# Tuning an antibody against a universal stress protein

The target is a universal stress protein from Hyphomicrobiales, possibly a single domain of it. The site spans two helical stretches and an adjoining loop, and mixes charged side chains with hydrophobic ones. The binder is an antibody Fv. Nothing here comes from an assay: all structures and effects on binding are a model's predictions.

Target sequence: MAGGKRLLCCVNGSAHAVRAVELACRLGPALGLGLTFLVVNHLRSASGFPPIRALQPEEAKEILDTAVRYARTHGIHDVGAEALEAADVAACVLDYARTRDIEHIVVGTGNPPFIGRLLIGSVSEAIVSGAHCPVTVAR

Starting antibody: VH: QVQLKESGPGLVAPSQSLSITCTVSGFSLTDYSVHWVRQPPGKGLEWLGVIFSGGNTAYNSALMSRLSINRDNSKSQVFLKLNSLQTDDTAIYYCARLEFLGDELLNYWGQGTLVTVSA VL: DIQMTQSPASLSASVGETVTITCRASENIKKFVAWYQHKQGKSPQLLVYNAKNLAEGVPSRFSGSGSGTQFSLKINSLQPEDFGSYYCQHDYDAPLTFGGGTKLEIK

This is the structural model for those sequences.
């Protein structure tokens, strides 16, 4: 229920998420925005079985706690954290961003770089394509 | 390889100002924060302040009226200034890189420089 | 500012004993505590970070535990090289406050 204008930083525990956190902590203050870190725990389905989480709940919490600690130790105190679960990660991020009036989204590339090529993962690509606000991809 | 080295005046009179230079190598000041810590004789470690990679600072609230931290990125130097010295400002002064992000635990300290505040 | 209350202030023990040093934080700092060993004439040396993770090169007789507001450093099978001072430090927010320290002396 944080009022005011916010930048949303999507984190997933990868090396690219570390770069997203660093960039969000520079951009948020420069734009006059508070920060929200978001992890969306992917729910995988298999026919005839209950959905399986990609992360244990404590793993999602540790990802968010580490991001919040980074922000706080860099002088950023208007910071929040959210953990969500969804089968469609990009849709979840986009819906969260729209319903919370997010003014800027920061994401990582989503995949490790391949040999000499820049690749953007399908989740990050979908977020860029569907966002109502500016999106910055941290590399 | 990451290194930090303090250079200070050794002996300073009370009421004067202390200036210590931390010269760093193996990393850019625009990428990492640099912290200052001191230890008075016979006492514990005291965190003094930090200059963040973006150039903003934070200080120990007990000292913030007398303390400033600045840097020169082109010279790879961080400067500690402490005004209105008292004899209880006598200490070994350290600069350090004390940042943890993800699984990186790179925690580097200078060797320290003794500053004595005495008439 | 977050305060770190460290105990005991001093401790005497024999080689081979197990000792425990504790820190209490004035507010919830999650896992964000580091432990240092500081010997006279040396720079502080990181032992444990994020409450439980051993720093590279630190012997396995050292271990950290705790979360929230209560944290401990345990040294099993104390060796002669373990005497010196020990400090906890939080790195949850600036200022990154140290505990008051524990001077460990070998009997």
């Amino acid at each position: 229920m944080a009022g005011g204008k916010r930048l949303l930083c999507c984190v997933n525990g990868s090396a690219h998420a570390v770069r997203a956190v660093e960039l969000a902590c520079r951009l948020g203050p420069a734009l006059g925005l508070g920060l929200t870190f978001l992890v969306v725990n992917h729910l995988r389905s298999a026919s005839g079985f209950p959905p399986i989480r990609a992360l244990q709940p404590e793993e999602a919490k540790e990802i968010l706690d580490t991001a919040v600690r980074y922000a706080r130790t860099h002088g950023i105190h208007d910071v929040g954290a959210e953990a969500l679960e969804a089968a469609d990660v990009a849709a979840c991020v986009l819906d969260y961003a729209r319903t919370r009036d997010i003014e800027h989204i920061v994401v990582g590339t989503g995949n490790p770089p391949f040999i000499g090529r820049l690749l953007i993962g399908s989740v990050s690509e979908a977020i860029v394509s569907g966002a109502h606000c500016p999106v910055t991809v941290a590399r | 390889q990451v290194q930090l080295k303090e250079s200070g005046p050794g002996l300073v009179a009370p009421s004067q100002s202390l200036s210590i230079t931390c010269t760093v190598s193996g990393f850019s000041l625009t990428d990492y924060s640099v912290h200052w810590v001191r230890q008075p004789p016979g006492k514990g470690l005291e965190w003094l302040g930090v200059i963040f990679s973006g150039g903003n600072t934070a200080y120990n609230s007990a000292l913030m009226s007398r303390l400033s931290i600045n840097r020169d990125n082109s010279k790879s130097q961080v400067f500690l200034k402490l005004n209105s010295l008292q004899t209880d400002d006598t200490a070994i002064y350290y600069c350090a890189r004390l940042e943890f992000l993800g699984d990186e635990l790179l925690n580097y300290w200078g060797q320290g420089t003794l500053v004595t505040v005495s008439a | 500012d977050i305060q770190m209350t460290q105990s005991p202030a001093s401790l005497s023990a024999s080689v081979g004993e197990t000792v425990t040093i504790t820190c209490r934080a004035s507010e919830n700092i999650k896992k964000f505590v580091a432990w240092y060993q500081h010997k006279q004439g040396k720079s502080p040396q990181l032992l444990v970070y994020n409450a439980k993770n051993l720093a590279e090169g630190v012997p396995s007789r050292f271990s950290g535990s705790g979360s929230g507001t209560q944290f401990s450093l345990k040294i099993n099978s104390l060796q002669p090289e373990d005497f010196g001072s020990y400090y906890c430090q939080h790195d949850y927010d600036a200022p990154l406050t140290f505990g008051g320290g524990t001077k460990l002396e070998i009997k």

Numbering runs sequentially along each chain. Antibody residues carry HC (heavy chain) or LC (light chain), and unprefixed residues belong to the target.

At the start, HC Phe52 rests on Thr73 and His74, HC Glu99 hydrogen-bonds to His74, and HC Leu101 touches Val18 and Glu22. LC Phe32 lies across Asp65, Thr66 and Arg69. Salt bridges join LC Lys30 to Asp65, LC Asp91 to Arg69 and LC Asp93 to Arg72. Each mutant is built on and compared with the incumbent, the best design so far.

## 1. HC 54 and LC 96

Swapping HC Gly54 to Leu and LC Leu96 to Phe gives a better predicted binder. Neither old residue holds a steady contact. Now HC Leu54 packs against Pro29 and Ile76, and LC Phe96 reaches Thr73. HC Asn56 gains a hydrogen bond to the Gly75 backbone, though the Arg72 salt bridge is lost. Burying more nonpolar surface probably helps, but the swaps share the credit. This mutant becomes the incumbent.

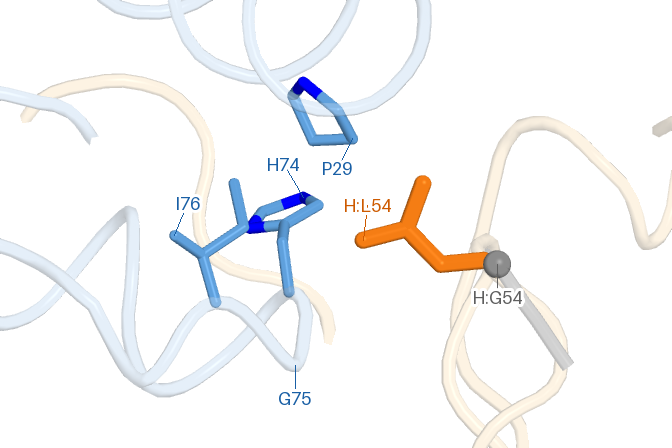
HC Gly54 to Leu near Pro29 and Ile76, with the old binder laid onto the new pose (old side chain gray, new one orange, target blue). Each close-up shows one of several predicted models, with close polar atoms joined by dashes; the description keeps to bonds found in a majority of the models.

## 2. HC 99 and LC 30

With HC Glu99 to Asp and LC Lys30 to Arg, computed binding goes down. Both swaps preserve charge, and LC Arg30 keeps the salt bridge to Asp65. HC Asp99, however, loses its hydrogen bond and packing with His74, plausibly because it is a carbon shorter. The incumbent stays.

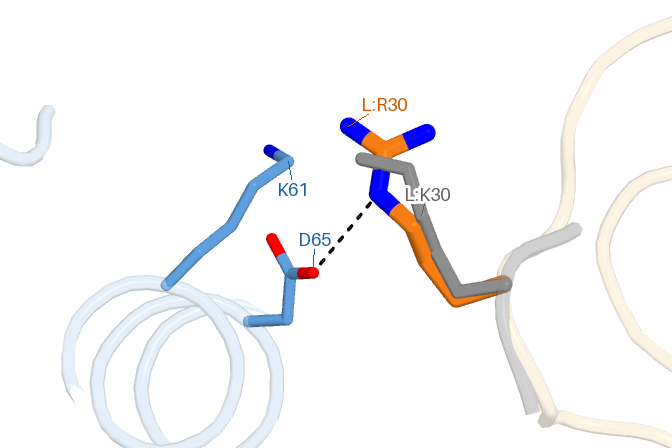
LC Lys30 to Arg beside Lys61 and Asp65.

## 3. HC 52, 54 and 58

HC Phe52 to Leu, HC Leu54 to Asn and HC Ala58 to Asn come out far behind in the prediction. The old ring covers Thr73, His74 and Gly75, while HC Leu52 keeps only His74. Polar HC Asn54 leaves Pro29 and Ile76, and position HC 58 has no steady contact either way. The Arg72 salt bridge returns, but apparently cannot offset the weakened grip on the loop.

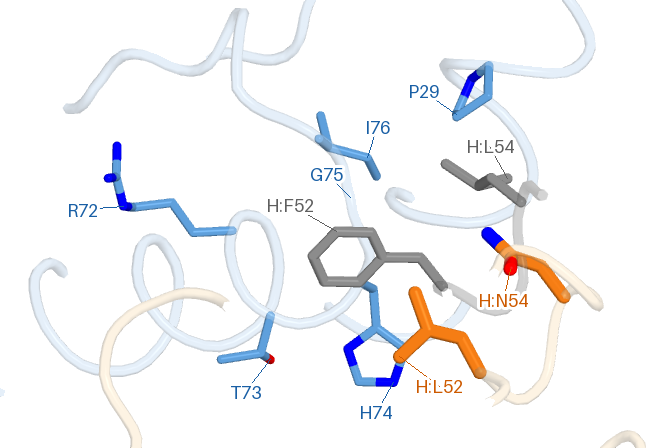
HC Phe52 to Leu and HC Leu54 to Asn near Pro29, Thr73, His74 and Ile76.

## 4. HC 56, LC 50 and LC 91

This mutant combines HC Asn56 to Gln, LC Asn50 to Tyr and LC Asp91 to Trp, and is a much poorer predicted binder. The model cannot place it reliably, so its contacts are unknown. In the incumbent, HC Asn56 bonds to the Gly75 backbone, while LC Asn50 and LC Asp91 hold Arg69 by a hydrogen bond and a salt bridge. Bulky rings may be poor substitutes for those compact polar partners.

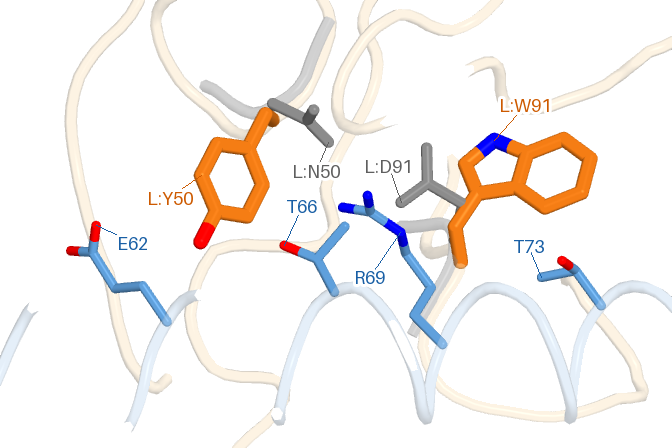
LC Asp91 to Trp and LC Asn50 to Tyr around Arg69.

## 5. LC 32 and 96

For LC Phe32 to Trp with LC Phe96 to Arg, the predicted effect is strongly negative. No dependable pose emerges. Tryptophan may crowd the spot where LC Phe32 meets Asp65, Thr66 and Arg69. Arginine replaces the ring on Thr73 with a positive charge, facing a helix already rich in arginine.

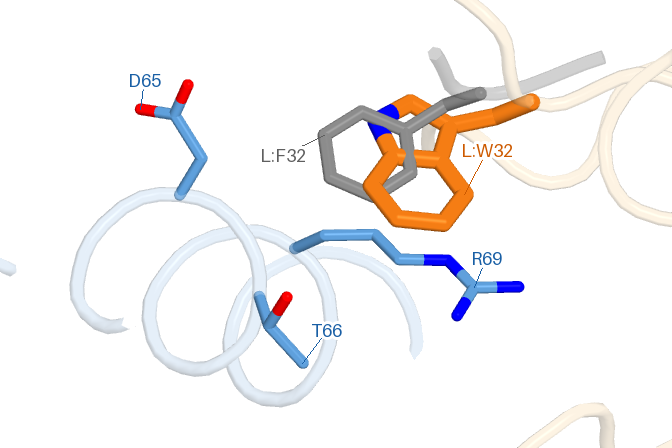
LC Phe32 to Trp by Asp65, Thr66 and Arg69.

## 6. HC 33, 101 and 107

HC Ser33 to Asp, HC Leu101 to Phe and HC Asn107 to Asp together send computed binding sharply down. Beforehand, HC Ser33 grazes Thr73 and His74, HC Leu101 packs against Glu22, and HC Asn107 has no steady partner. Burying a charge at HC 33 could be costly, but the mutant's pose is too uncertain to assign blame.

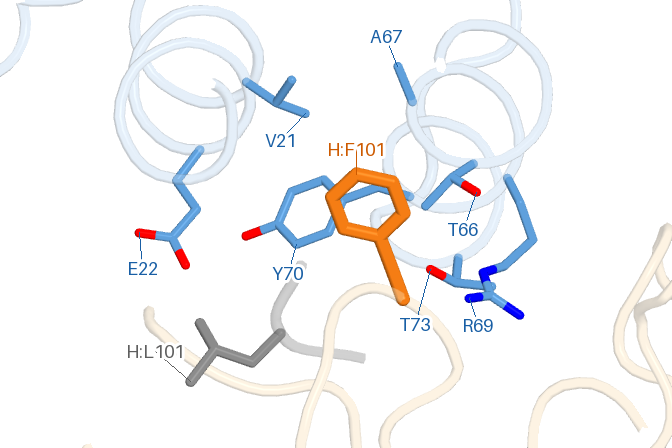
HC Leu101 to Phe near Val21, Glu22 and Tyr70, with the mutant laid onto the earlier design's pose.

## 7. HC 31, HC 105 and LC 92

A mutant carrying HC Asp31 to Glu, HC Leu105 to Ser and LC Tyr92 to Phe is predicted to bind more tightly. The contacts do not explain why. HC 31 trades a glancing touch on Arg26 for one on His74, HC 105 still has no steady contact, and LC 92 skims Arg69 and Arg72 as before. All three swaps pass into the new incumbent.

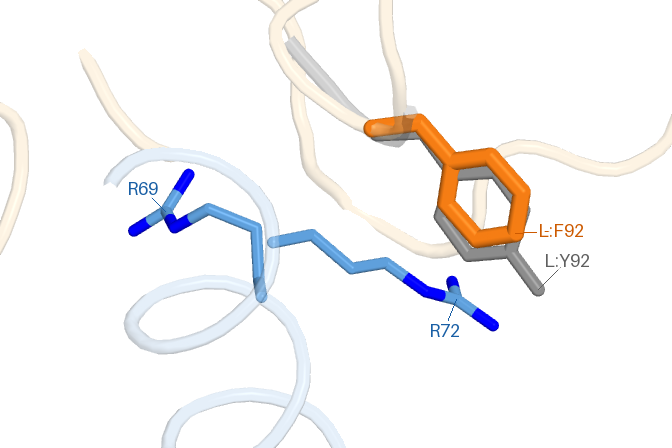
LC Tyr92 to Phe next to Arg69 and Arg72.

## 8. HC 54, LC 33 and LC 93

Swapping HC Leu54 to Ser, LC Val33 to Leu and LC Asp93 to Ser leaves a far poorer predicted binder. Its placement is unresolved. Serine is probably too small and polar to cover Pro29 and Ile76, and losing LC Asp93 removes a negative charge beside Arg72. LC Val33 has no steady target contact to lose.

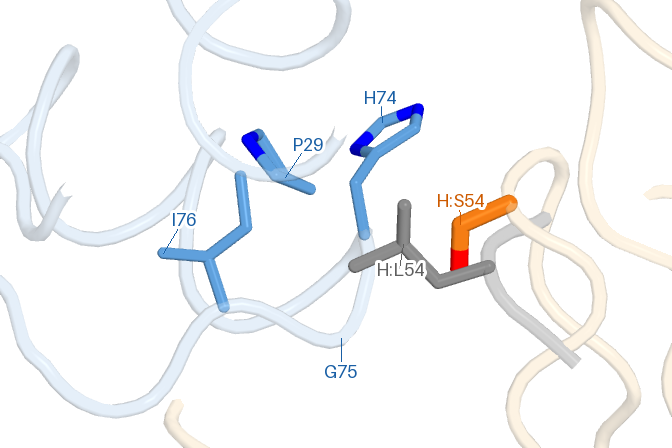
HC Leu54 to Ser near Pro29 and Ile76.

## 9. HC 54, HC 99 and LC 96

With HC Leu54 to Pro, HC Glu99 to Asn and LC Phe96 to Trp, the mutant falls well behind in the prediction. The model finds no convincing arrangement. Proline could distort the loop facing Pro29 and Ile76, and tryptophan may be too large against Thr73. HC Glu99 only brushes Tyr70 and His74 in this incumbent, so its part is unclear.

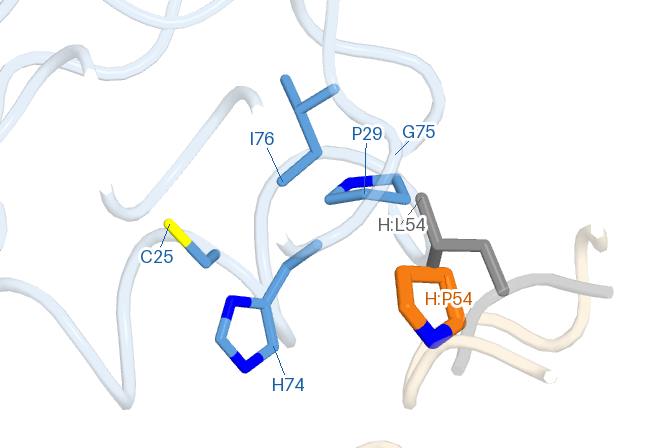
HC Leu54 to Pro beside Pro29, His74 and Ile76.

## 10. HC 54, HC 99 and LC 96 again

HC Leu54 to Met, HC Glu99 to Leu and LC Phe96 to Leu have a negative predicted effect. HC Met54 shifts from Pro29 and Ile76 to Arg26 and His74. HC Leu99 picks up Thr73 as LC Leu96 lets it go. New salt bridges form to Arg69 and Arg72, but hydrogen bonds involving backbone atoms vanish at Arg69, Thr73 and Gly75. Fit seems to matter beyond hydrophobicity alone.

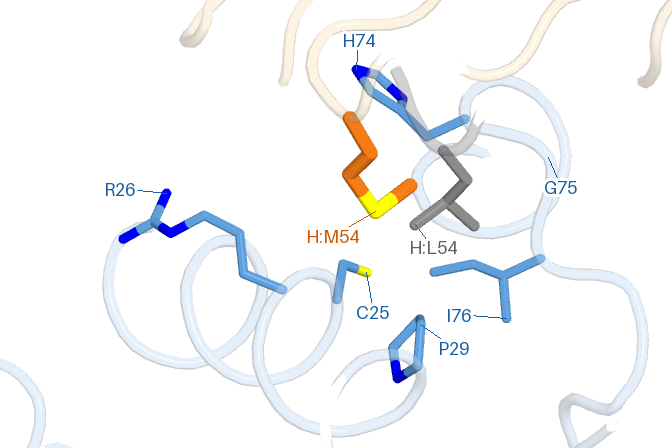
HC Leu54 to Met among Arg26, Pro29, His74 and Ile76.

## 11. HC 56 and 100

The pairing of HC Asn56 to Leu and HC Phe100 to Ile is predicted to bind much more weakly. No trustworthy pose results. Leucine's side chain cannot hydrogen-bond to the Gly75 backbone. HC Phe100 bonds to Arg69 through its own backbone, which isoleucine retains, so any harm there might come from altered loop shape.

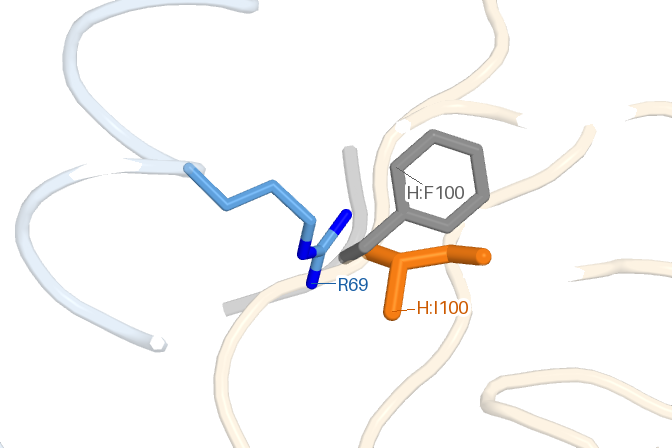
HC Phe100 to Ile by Arg69.

## 12. HC 54 and LC 32

Computed binding drops steeply with HC Leu54 to Val and LC Phe32 to Tyr. These modest swaps leave the model unsure where the antibody sits. Valine may fall short of Pro29 and Ile76, while tyrosine's hydroxyl may find no room against Asp65, Thr66 and Arg69. Either could be responsible.

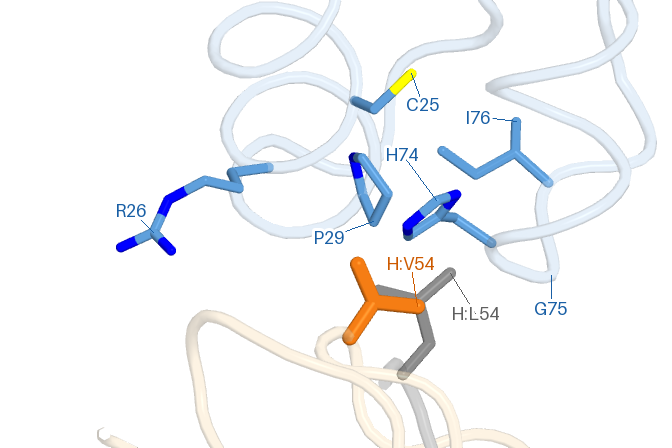
HC Leu54 to Val near Pro29 and Ile76.

## 13. LC 32 and 96

LC Phe32 to Ala plus LC Phe96 to Tyr comes out behind in the prediction. LC Ala32 keeps Arg69 but gives up Asp65 and Thr66, and LC Tyr96 only skims Arg72 and Thr73, where phenylalanine packs on the latter. HC Leu101 gains Thr66 and Arg69, while HC Leu54 loses Ile76, suggesting that the whole interface shifts.

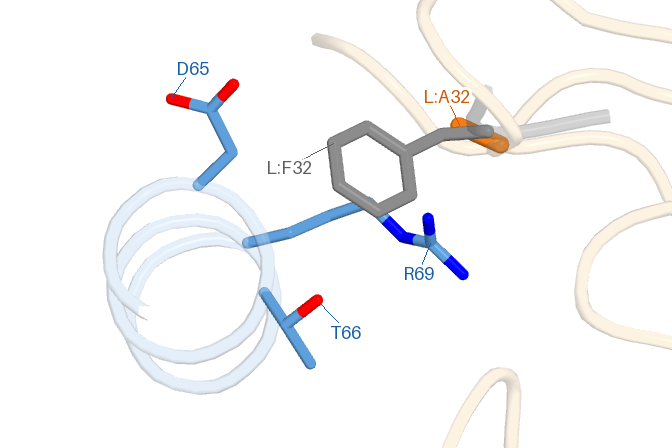
LC Phe32 to Ala facing Asp65, Thr66 and Arg69.

## 14. HC 52, HC 101 and LC 92

HC Phe52 to Leu, HC Leu101 to Phe and LC Phe92 to Tyr make a markedly poorer predicted binder. Its pose is uncertain. The swaps alter the HC Leu101 contact with Val18 and Tyr70, restore a hydroxyl near Arg69 and Arg72, and remove the ring covering Thr73, His74 and Gly75. Mutant 3 also lacks that ring, making its loss a reasonable suspect.

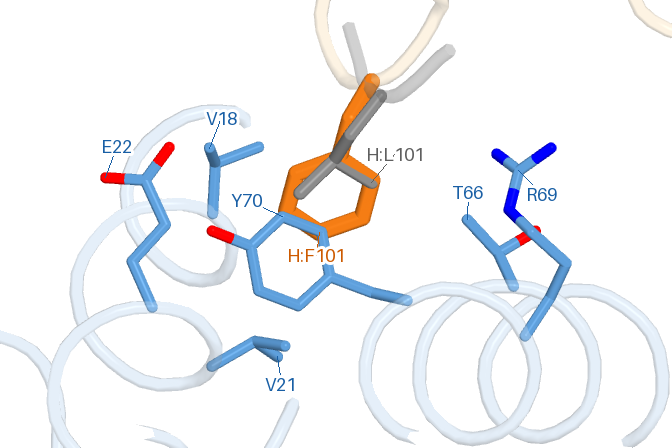
HC Leu101 to Phe near Val18, Glu22 and Tyr70.

## 15. LC 50 and 96

The predicted effect of LC Asn50 to Lys with LC Phe96 to His is heavily negative. The model settles on no credible complex. Lysine puts a positive charge where LC Asn50 hydrogen-bonds to Arg69, inviting repulsion, and histidine offers Thr73 a smaller, more polar ring.

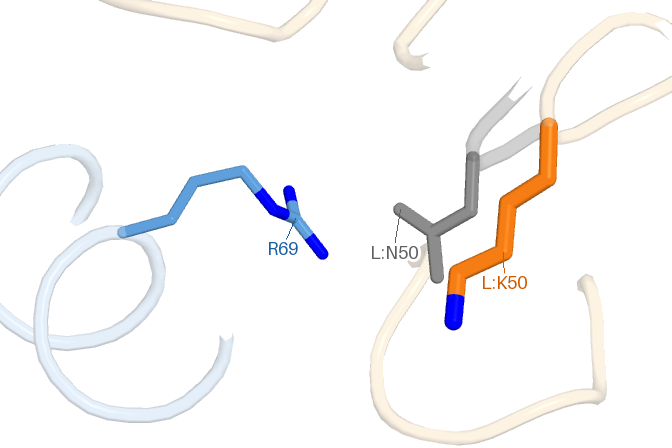
LC Asn50 to Lys beside Arg69.

## 16. HC 101, 106 and 107

With HC Leu101 to Phe, HC Leu106 to Arg and HC Asn107 to Asp, computed binding goes up substantially. HC Phe101 keeps Val18 and Tyr70 and adds Val21, Glu22 and Thr66, spanning both helices. HC Ser53 gains a hydrogen bond to His74, which HC Leu54 now also touches. HC 106 and HC 107 make no steady contact before or after, though they may shape the loop.

The broad ring is an appealing explanation, but it also appears in mutants 6 and 14, so its value seems to depend on the accompanying swaps. This mutant takes over as incumbent.

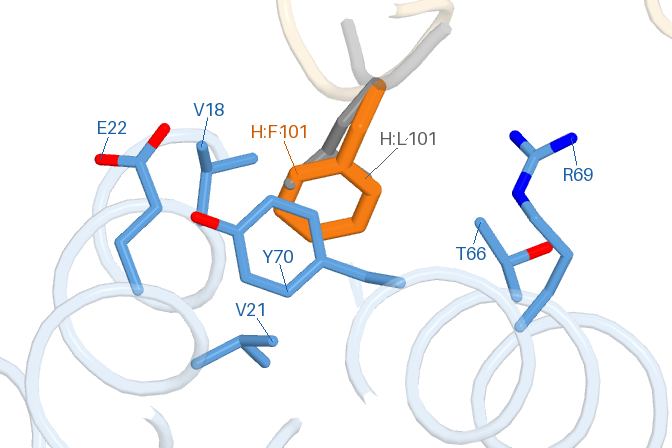
HC Leu101 to Phe among Val18, Val21, Glu22, Thr66 and Tyr70.

## What this target wants

Mutant 16 is the best design overall, carrying the swaps from mutants 1, 7 and 16. It is predicted to bind far more tightly than the starting antibody, with a confidently modelled interface.

Final antibody: VH: QVQLKESGPGLVAPSQSLSITCTVSGFSLTEYSVHWVRQPPGKGLEWLGVIFSLGNTAYNSALMSRLSINRDNSKSQVFLKLNSLQTDDTAIYYCARLEFFGDESRDYWGQGTLVTVSA VL: DIQMTQSPASLSASVGETVTITCRASENIKKFVAWYQHKQGKSPQLLVYNAKNLAEGVPSRFSGSGSGTQFSLKINSLQPEDFGSYYCQHDFDAPFTFGGGTKLEIK

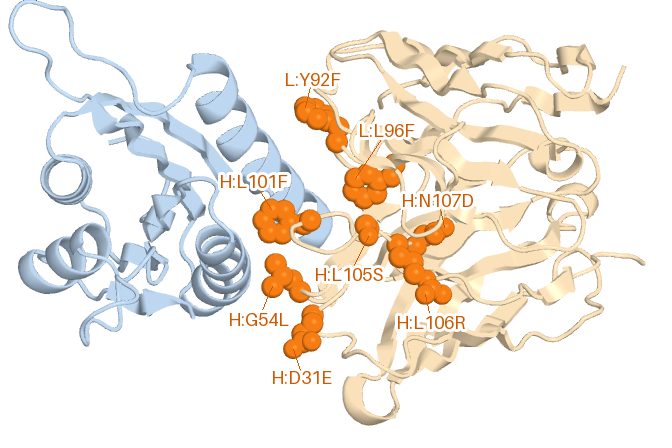
The final complex, with the target pale blue, the binder pale orange and side chains that differ from the start as orange spheres.

No swap was tested alone, so these preferences are inferred from combinations. The predictions favor well-fitted hydrophobic side chains: Phe at HC 52 over Thr73 to Gly75, Leu at HC 54 on Pro29 and Ile76, and Phe at LC 32 and LC 96 along the helix from Asp65 to Thr73. They also favor Phe at HC 101 across the two helices, at least alongside HC Arg106 and HC Asp107.

Around that packing, the favored design places matching polar partners. LC Asp91, LC Asn50 and the HC Phe100 backbone hold Arg69. HC Glu99 and HC Ser53 bond to His74, while HC Ser33 and HC Asn56 reach the backbone of Thr73 and Gly75. LC Lys30 and LC Lys31 pair with Asp65 and Glu62.

The predictions argue against bulky or positive replacements for the side chains holding Arg69, and against shrinking HC Phe52. Even close relatives deserve caution at HC 54, LC 32 and LC 96, and extra salt bridges appear to be a poor trade for lost packing and backbone hydrogen bonds.